# Substitutions in a nanobody against a VapC toxin

The target is a bacterial VapC family toxin from a type II toxin-antitoxin system.

Target sequence: MRKVLIDTNMYSAFKRGNKDIVSAFQHIDYIGINIVVLAELYAGFKGSKKENSNRIELESFINSPRVHFINNDMDTADFYAQIFNSLKKKGTPIPTNDIWIAASALQNGLALFTLDKHFQYVDGLILK

Starting nanobody, numbered sequentially along the chain: EVQLVESGGGLVQAGGSLRLSCVASGITLGKYANAWYRQPPGNERDWVATIRQDRTYYADSVKGRFTVSRDNAKNTLYLQMNSLEPEDTATYYCWDWGEFIWGQGTLVTVSS

Co-folded model of the target and the binder:
Amino acid sequence: MRKVLIDTNMYSAFKRGNKDIVSAFQHIDYIGINIVVLAELYAGFKGSKKENSNRIELESFINSPRVHFINNDMDTADFYAQIFNSLKKKGTPIPTNDIWIAASALQNGLALFTLDKHFQYVDGLILK
Amino acid sequence: EVQLVESGGGLVQAGGSLRLSCVASGITLGKYANAWYRQPPGNERDWVATIRQDRTYYADSVKGRFTVSRDNAKNTLYLQMNSLEPEDTATYYCWDWGEFIWGQGTLVTVSS
């Protein structure tokens, strides 16, 4: 059974109709999307003339049967702290929001489906 | 086999009307959102309209001219296009948010 968490750029690539990504999503049984990704998307929408259309599309996506919203909680914060300190010791920092996304993936036992290579520095994170 | 099949495209003069149909097989429309998109020649695919439950939503460029509807008994999504303009020329695609499936498209050409 194929289960993933996606980041903001992966959603954007899917939305634009990238043929390989749409095909991949069709074959994934569980697609998680975290509250931090929603925040990044909403922030981008508010700066755009297409805010209403972008919100309708995102709502349609989240209401799709294979898509599952994932919130953060106290356990997410513990995973965040572990990742933050591990990356600091390695000297390989990544953006703060990406640490939250990685924490969510680890917490939920999900591989991260992403176009961003810097997630490779996160110990224990499986990348699709 | 799950598929969406669009029809009703063609050549129409500016100011005219067309009705597009999208017949679904292998899935039942209406449980999740369904949408129309269009791809003008040489351009990216643009959102046109969405129907979700009893609510409809439209891109600003088509609001008041286009109407999306769904006939659950026929498992068919419709796009009624009135007051067509040359800028509406595009291949029109049906999309299902339930299965992430595109149709093959139907070409609409609006001549001046």

All structures and binding outcomes described here came from computational prediction, not from measurement.

## Tyr32Asn

Tyr32Asn, in CDR1, was predicted to weaken binding relative to the starting design, the first reference. The tyrosine had rested against target Ser64 and Pro65, whereas asparagine kept only Pro65. Binder Thr50 also lost contact with target Ile56. A small amide probably covered this loop less well than a ring.

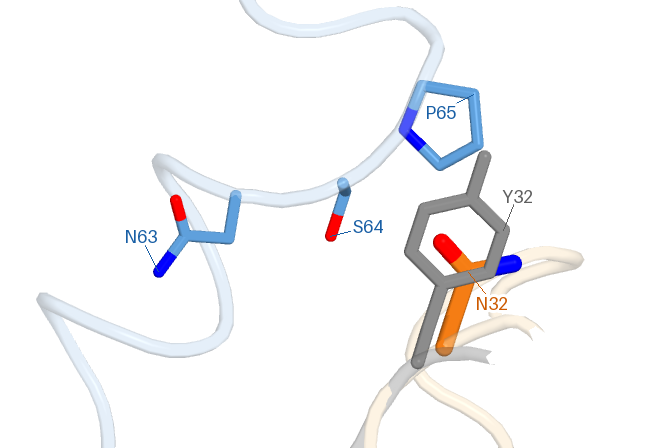
Tyr32Asn beside target Asn63, Ser64 and Pro65, with the old side chain gray, the new one orange and target residues blue. Only one of the repeated predictions is pictured each time, with dashes for its possible hydrogen bonds; some don't hold up in repeat predictions, and the text doesn't count them.

## Ala33Leu/Gly98Pro

Predicted affinity was far lower for Ala33Leu/Gly98Pro. Ala33 in CDR1 had grazed target Ser60, and Gly98 in CDR3 had grazed target Pro65 and Arg66. The mutant could not be placed reliably, so either leucine's bulk or proline's rigid backbone might have been responsible.

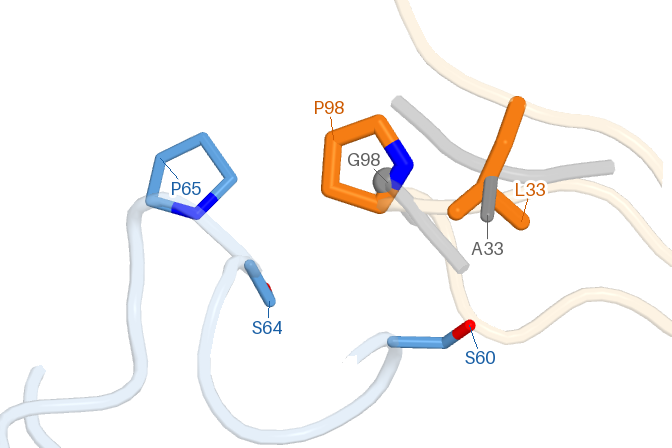
Ala33Leu and Gly98Pro near target Ser60, Ser64 and Pro65.

## Arg52Trp

Arg52Trp, in CDR2, was expected to be a weaker binder. Arginine had formed a salt bridge with target Glu59, while tryptophan lay against Glu59 and Asn63. A large, uncharged ring may have been a poor match for these polar neighbors.

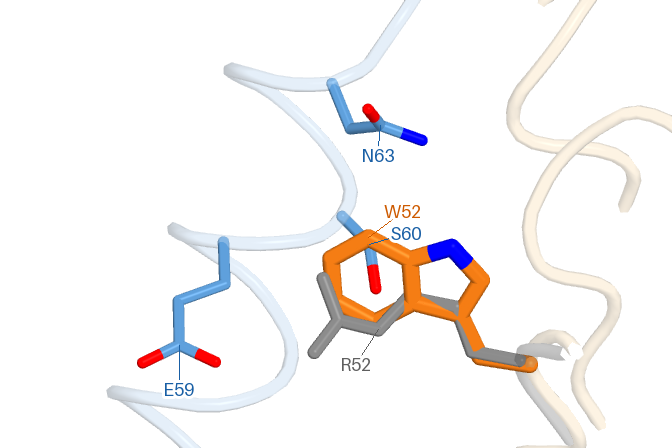
Arg52Trp with target Glu59, Ser60 and Asn63.

## Tyr57Thr/Glu99Val

Tyr57Thr/Glu99Val came out behind in the prediction. In CDR2, threonine preserved the tyrosine's contact with target Ile56. In CDR3, valine gave up the salt bridge to target Arg66 and only brushed that residue and Gln26. The lost charge or the smaller side chain at 57 could have contributed.

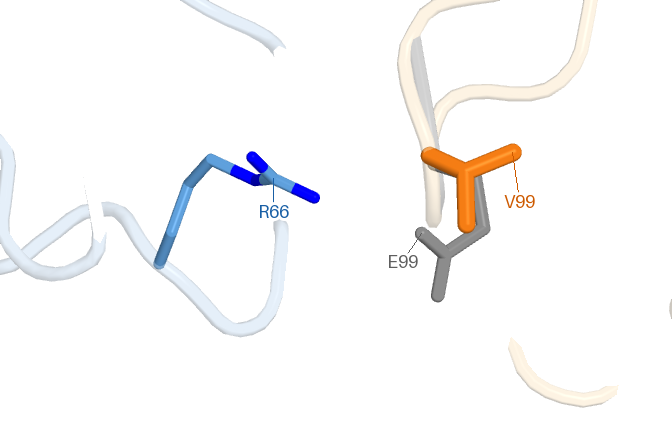
Glu99Val next to target Arg66.

## Ala33Leu

On its own, Ala33Leu greatly reduced predicted binding. Leucine reached target Ser60 and Asn63, where alanine had only skimmed Ser60. However, binder Tyr32 lost target Ser64 and binder Thr50 lost target Ile56, suggesting that the extra bulk pushed neighboring residues away from the surface.

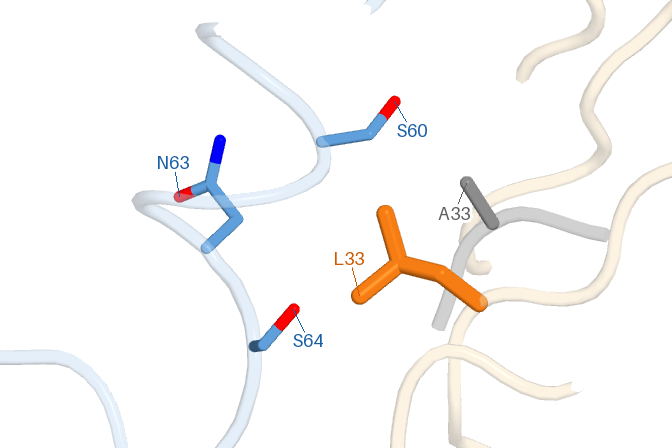
Ala33Leu facing target Ser60, Asn63 and Ser64.

## Gly98Asn

Gly98Asn was predicted to strengthen binding and became the reference. Where glycine had made only glancing contact, asparagine sat against target Pro65 and formed a backbone hydrogen bond with target Arg66. Binder Tyr32 also settled onto target Ser60 and hydrogen-bonded to its backbone, although binder Thr50 lost target Ile56. Replacing a flexible glycine may have steadied CDR3 and helped seat CDR1.

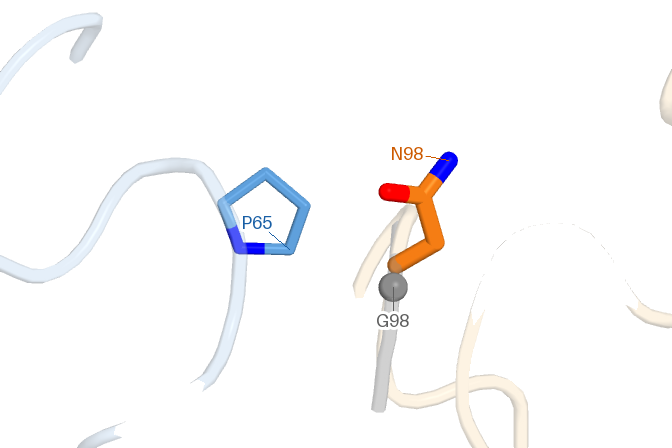
Gly98Asn alongside target Pro65.

## Tyr57Phe/Phe100Leu

Predicted binding was essentially unchanged by Tyr57Phe/Phe100Leu, and the reference stayed. Phe57 still met target Ile56. In CDR3, Leu100 retained target Phe14, Phe25, Arg66 and the backbone hydrogen bond to Gln26, but no longer reached Phe61 or Ser64.

Binder Trp97 also lost its backbone hydrogen bond to target Ser64, Asn98 its contact with target Pro65, and Glu99 its salt bridge to target Arg66. The contacts did not explain why these losses cost so little.

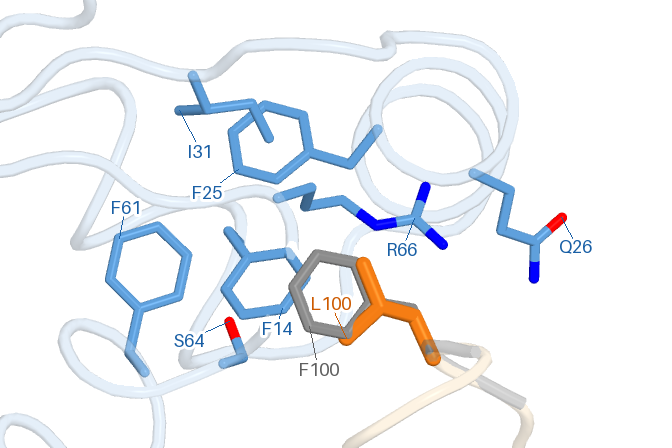
Phe100Leu among target Phe14, Phe25, Gln26, Phe61 and Arg66.

## Arg52Gln/Phe100Leu

Arg52Gln/Phe100Leu was predicted to weaken binding. Glutamine gave up the salt bridge to target Glu59 and only grazed Asn63. Leu100 again fell short of target Phe61 and Ser64, and the Trp97 hydrogen bond and Glu99 salt bridge again disappeared. Leucine had been tolerated in the previous mutant, which cast suspicion on Arg52Gln without isolating it.

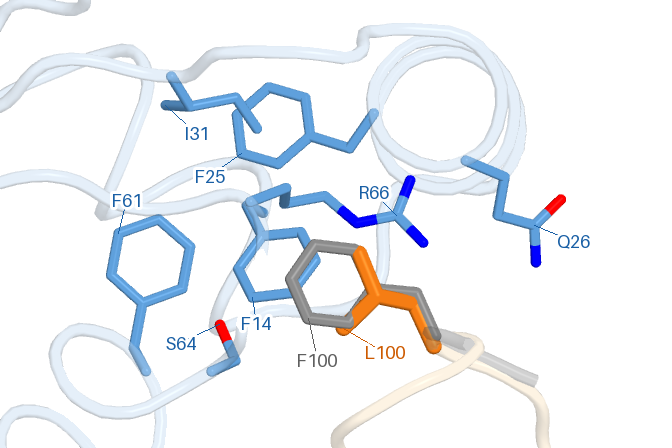
Phe100Leu with target Phe14, Phe25, Phe61, Ser64 and Arg66.

## Trp95Arg/Glu99Trp

The CDR3 pair Trp95Arg/Glu99Trp was expected to be a much weaker binder. Trp95 had covered target Phe14 and Val22, whereas arginine made only slight contact with target Phe14 and Glu57. Trp99 leaned on target Arg66 in place of the salt bridge. Putting a charge beside a hydrophobic patch was a plausible cause, though both substitutions could have mattered.

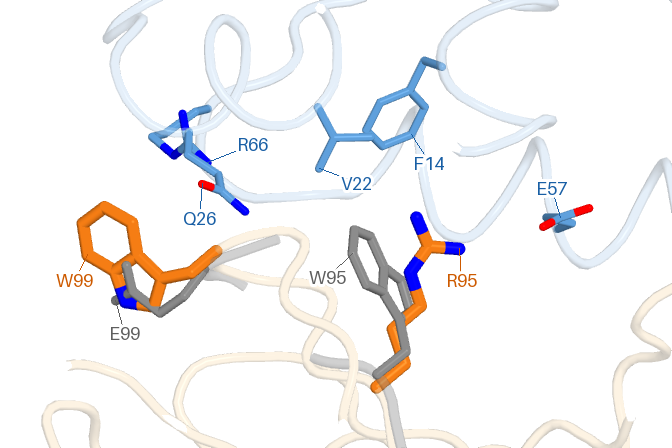
Trp95Arg and Glu99Trp with target Phe14, Val22, Glu57 and Arg66.

## Tyr32Leu/Ala59Val

Tyr32Leu/Ala59Val fell far behind in the prediction. Leu32 kept target Ser64 and Pro65 but lost Asn63 and Ser60, including the hydrogen bond, for which it had no hydroxyl. The Trp97 hydrogen bond and Glu99 salt bridge went too. In CDR2, Val59 was as marginal to target Ser53 as alanine had been, making position 32 the likelier source of the loss.

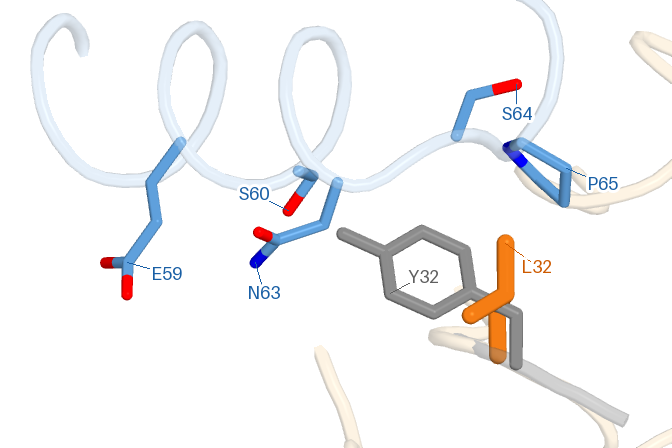
Tyr32Leu against target Ser60, Asn63, Ser64 and Pro65.

## Asn34Glu/Tyr57Leu

Predicted affinity was higher for Asn34Glu/Tyr57Leu, which became the reference. Position 34 in CDR1 had no consistent target contact before or after, and Leu57 touched target Ile56 more lightly than tyrosine had. Meanwhile, binder Arg55 gained a salt bridge to target Glu59. The benefit may have been an indirect adjustment of CDR2, and could not be assigned to either substitution.

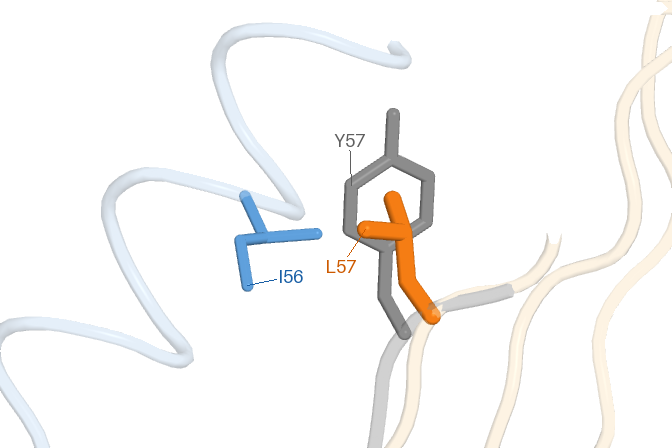
Tyr57Leu near target Ile56.

## Arg55Tyr/Phe100Asn

Arg55Tyr/Phe100Asn was predicted to weaken binding severely, and no reliable complex emerged. Tyrosine removed the CDR2 charge that had paired with target Glu59. Asparagine replaced the ring that had nestled among target Phe14, Phe25 and Phe61, a surface unlikely to suit a small polar group.

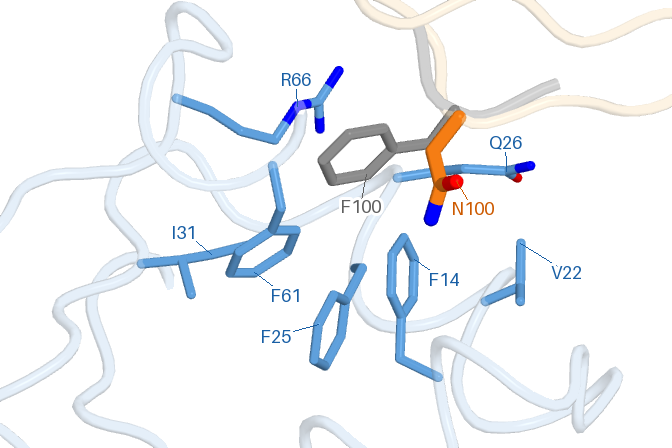
Phe100Asn, overlaid on the earlier design's pose, with target Phe14, Phe25 and Phe61.

## Leu57Tyr/Asn98Gly

Leu57Tyr/Asn98Gly, which restored two starting residues, sharply reduced predicted binding. Tyr57 and binder Thr50 regained their fit against target Ile56, and Trp97 regained target Phe14. But Gly98 lost the backbone hydrogen bond to target Arg66, and binder Tyr32 lost target Asn63 and Ser60, hydrogen bond included. This largely mirrored Gly98Asn, supporting the idea that position 98 helped seat Tyr32.

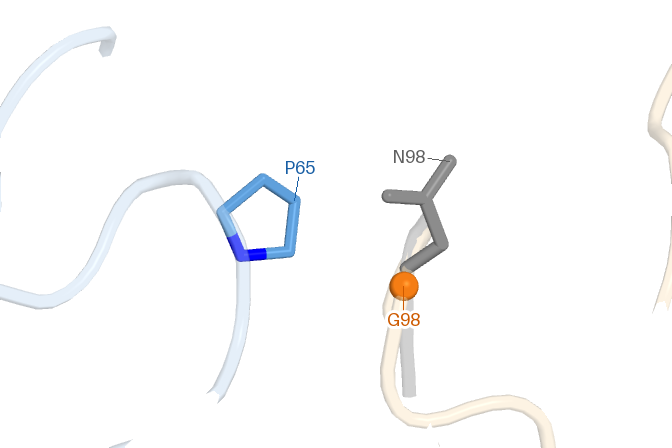
Asn98Gly beside target Pro65.

## Arg52Gln/Phe100Trp

Arg52Gln/Phe100Trp came out behind in the prediction. Gln52 lost the salt bridge to target Glu59 and found no steady partner. Trp100 kept all of phenylalanine's contacts and added target Ile31 and Val67, yet the Trp97 hydrogen bond and Glu99 salt bridge were lost. The larger ring may have shifted CDR3, although its effect could not be separated from that of Gln52.

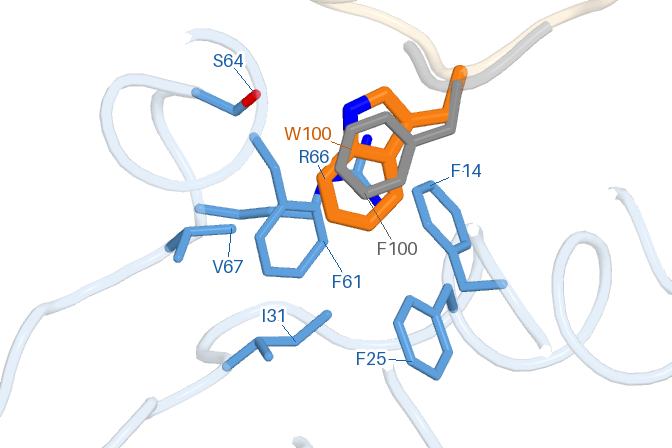
Phe100Trp among target Phe14, Phe25, Ile31, Phe61 and Val67.

## Asn98Ser/Phe100Leu

Predicted affinity was much lower for Asn98Ser/Phe100Leu. Serine touched target Pro65 but lacked asparagine's backbone hydrogen bond to Arg66, while binder Glu99 traded its salt bridge with Arg66 for a backbone hydrogen bond. Leu100 lost target Phe14 as well as Phe61 and Ser64. Leucine may have been tolerable only while Asn98 held the loop in place.

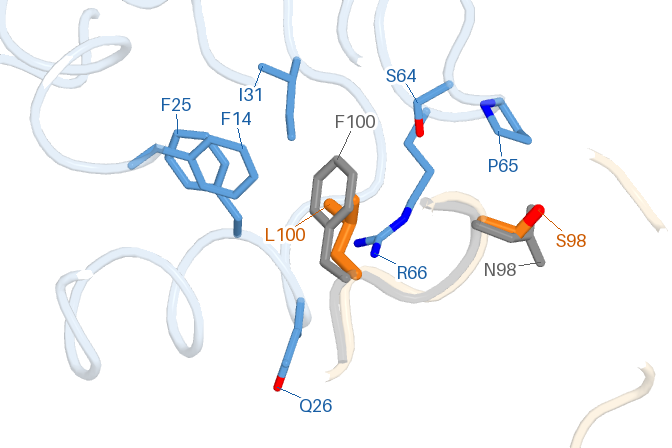
Asn98Ser and Phe100Leu with target Phe14, Phe25, Pro65 and Arg66.

## Arg52Leu/Glu99Asp

Arg52Leu/Glu99Asp improved predicted binding and was carried forward as the reference. Leu52 had no steady target contact, and the shorter Asp99 only skimmed target Gln26 and Arg66. Three salt bridges disappeared: those from binder Arg52 and Arg55 to target Glu59, and that from Glu99 to target Arg66. The contacts did not account for the gain, but these charge pairs were evidently dispensable in this mutant.

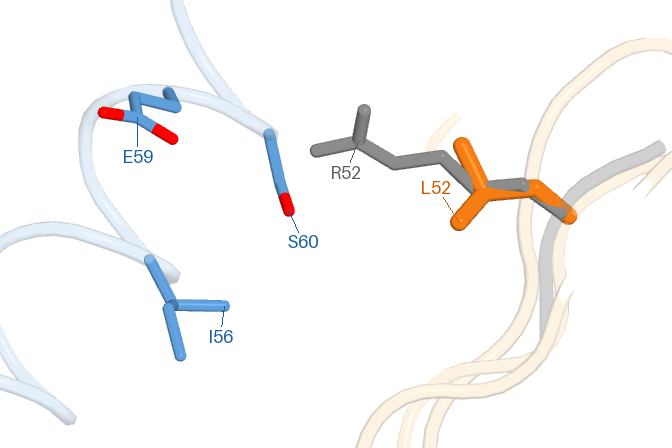
Arg52Leu near target Ile56, Glu59 and Ser60.

## Tyr32Val/Phe100Asn

Tyr32Val/Phe100Asn was expected to be a far weaker binder, and its position on the target was uncertain. Valine removed the ring and hydroxyl that had engaged target Ser60 and Asn63 through Pro65. Asparagine again took away the ring facing the target's phenylalanines. Two likely anchors were thus changed at once.

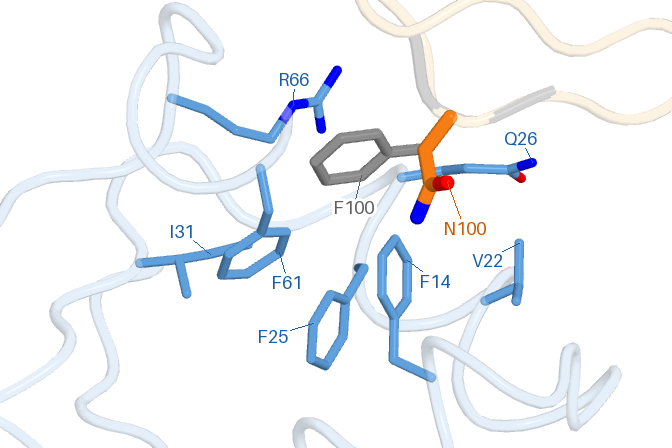
Phe100Asn, superimposed on the earlier design's pose, with target Phe14, Phe25, Gln26 and Phe61.

## Phe100Ile/Ile101Leu

Predicted binding was reduced by Phe100Ile/Ile101Leu. Ile100 held target Phe14, Phe25, Gln26 and Arg66 but missed Phe61 and Ser64, while CDR3 position 101 remained at the fringe of target Gln26. Binder Trp95 lost target Val22, and Trp97 lost its hydrogen bond to target Ser64. The branched side chain at 100 probably filled the site less completely than a flat ring.

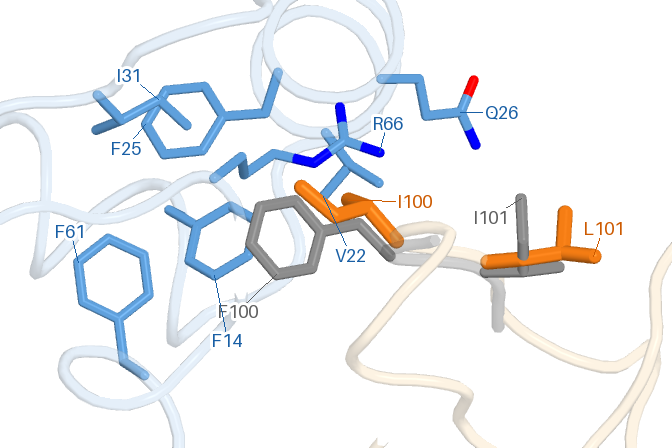
Phe100Ile and Ile101Leu with target Phe14, Val22, Phe25, Gln26 and Phe61.

## Phe100His

Phe100His was predicted to weaken binding drastically. With this substitution alone, the nanobody had no dependable placement. Histidine offered a ring, but a smaller and more polar one, which suggested that the site formed by target Phe14, Phe25 and Phe61 needed hydrophobicity more than ring shape.

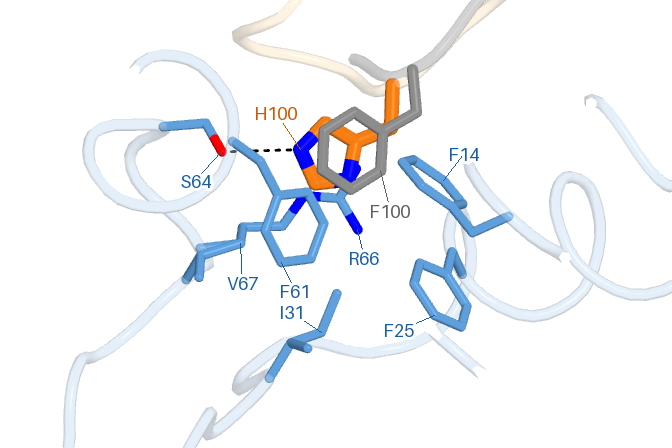
Phe100His near target Phe14, Phe25, Ile31 and Phe61.

## The resulting design and what the target favors

The best design carried Asn34Glu/Arg52Leu/Tyr57Leu/Gly98Asn/Glu99Asp. Its predicted binding was far better than that of the starting nanobody, and its interface was modelled with confidence.

Final sequence: EVQLVESGGGLVQAGGSLRLSCVASGITLGKYAEAWYRQPPGNERDWVATILQDRTLYADSVKGRFTVSRDNAKNTLYLQMNSLEPEDTATYYCWDWNDFIWGQGTLVTVSS

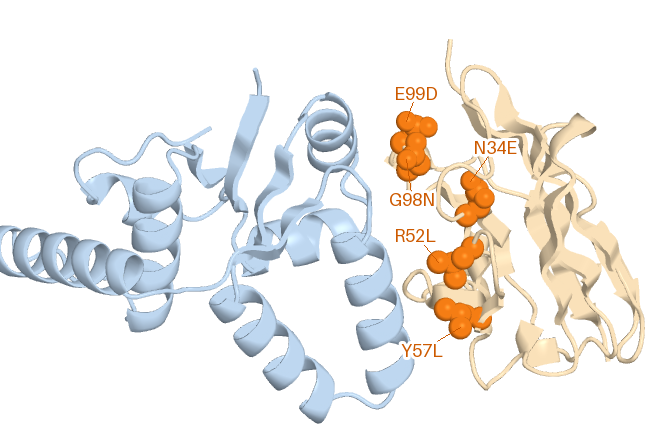
The whole final complex, with the target pale blue, the binder pale orange and side chains that differ from the start as orange spheres.

The predictions favored hydrophobic CDR3 side chains over the target's nonpolar patch. Binder Phe100 sat among target Phe14, Phe25 and Phe61, Trp95 covered Phe14 and Val22, and Trp97 lay on Ser60 and Phe61. Phenylalanine was the safest choice at 100, with leucine tolerated in only one combination.

Along the target stretch from Ser60 to Arg66, they favored hydrogen bonds involving the backbone: binder Tyr32 to Ser60, Trp97 to Ser64 and Asn98 to Arg66. This called for tyrosine at 32 and asparagine at 98, with a small residue at 33.

Framework residues completed the interface and were never varied. Binder Tyr37 hydrogen-bonded to target Glu57, Asp46 paired with target Lys50, Trp47 covered target Ser53, Ile56 and Glu57, and Trp102 met target Val22. Glu34 with Leu57, and Leu52 with Asp99, were favored as pairs despite making little direct contact.

The predictions argued against polar residues at 100, smaller replacements for Tyr32, bulk at 33, tryptophan at 52 and, less directly, a charge at 95. They also gave no reason to preserve salt bridges to target Glu59 or Arg66 at all costs, or to add contacts that displaced their neighbors.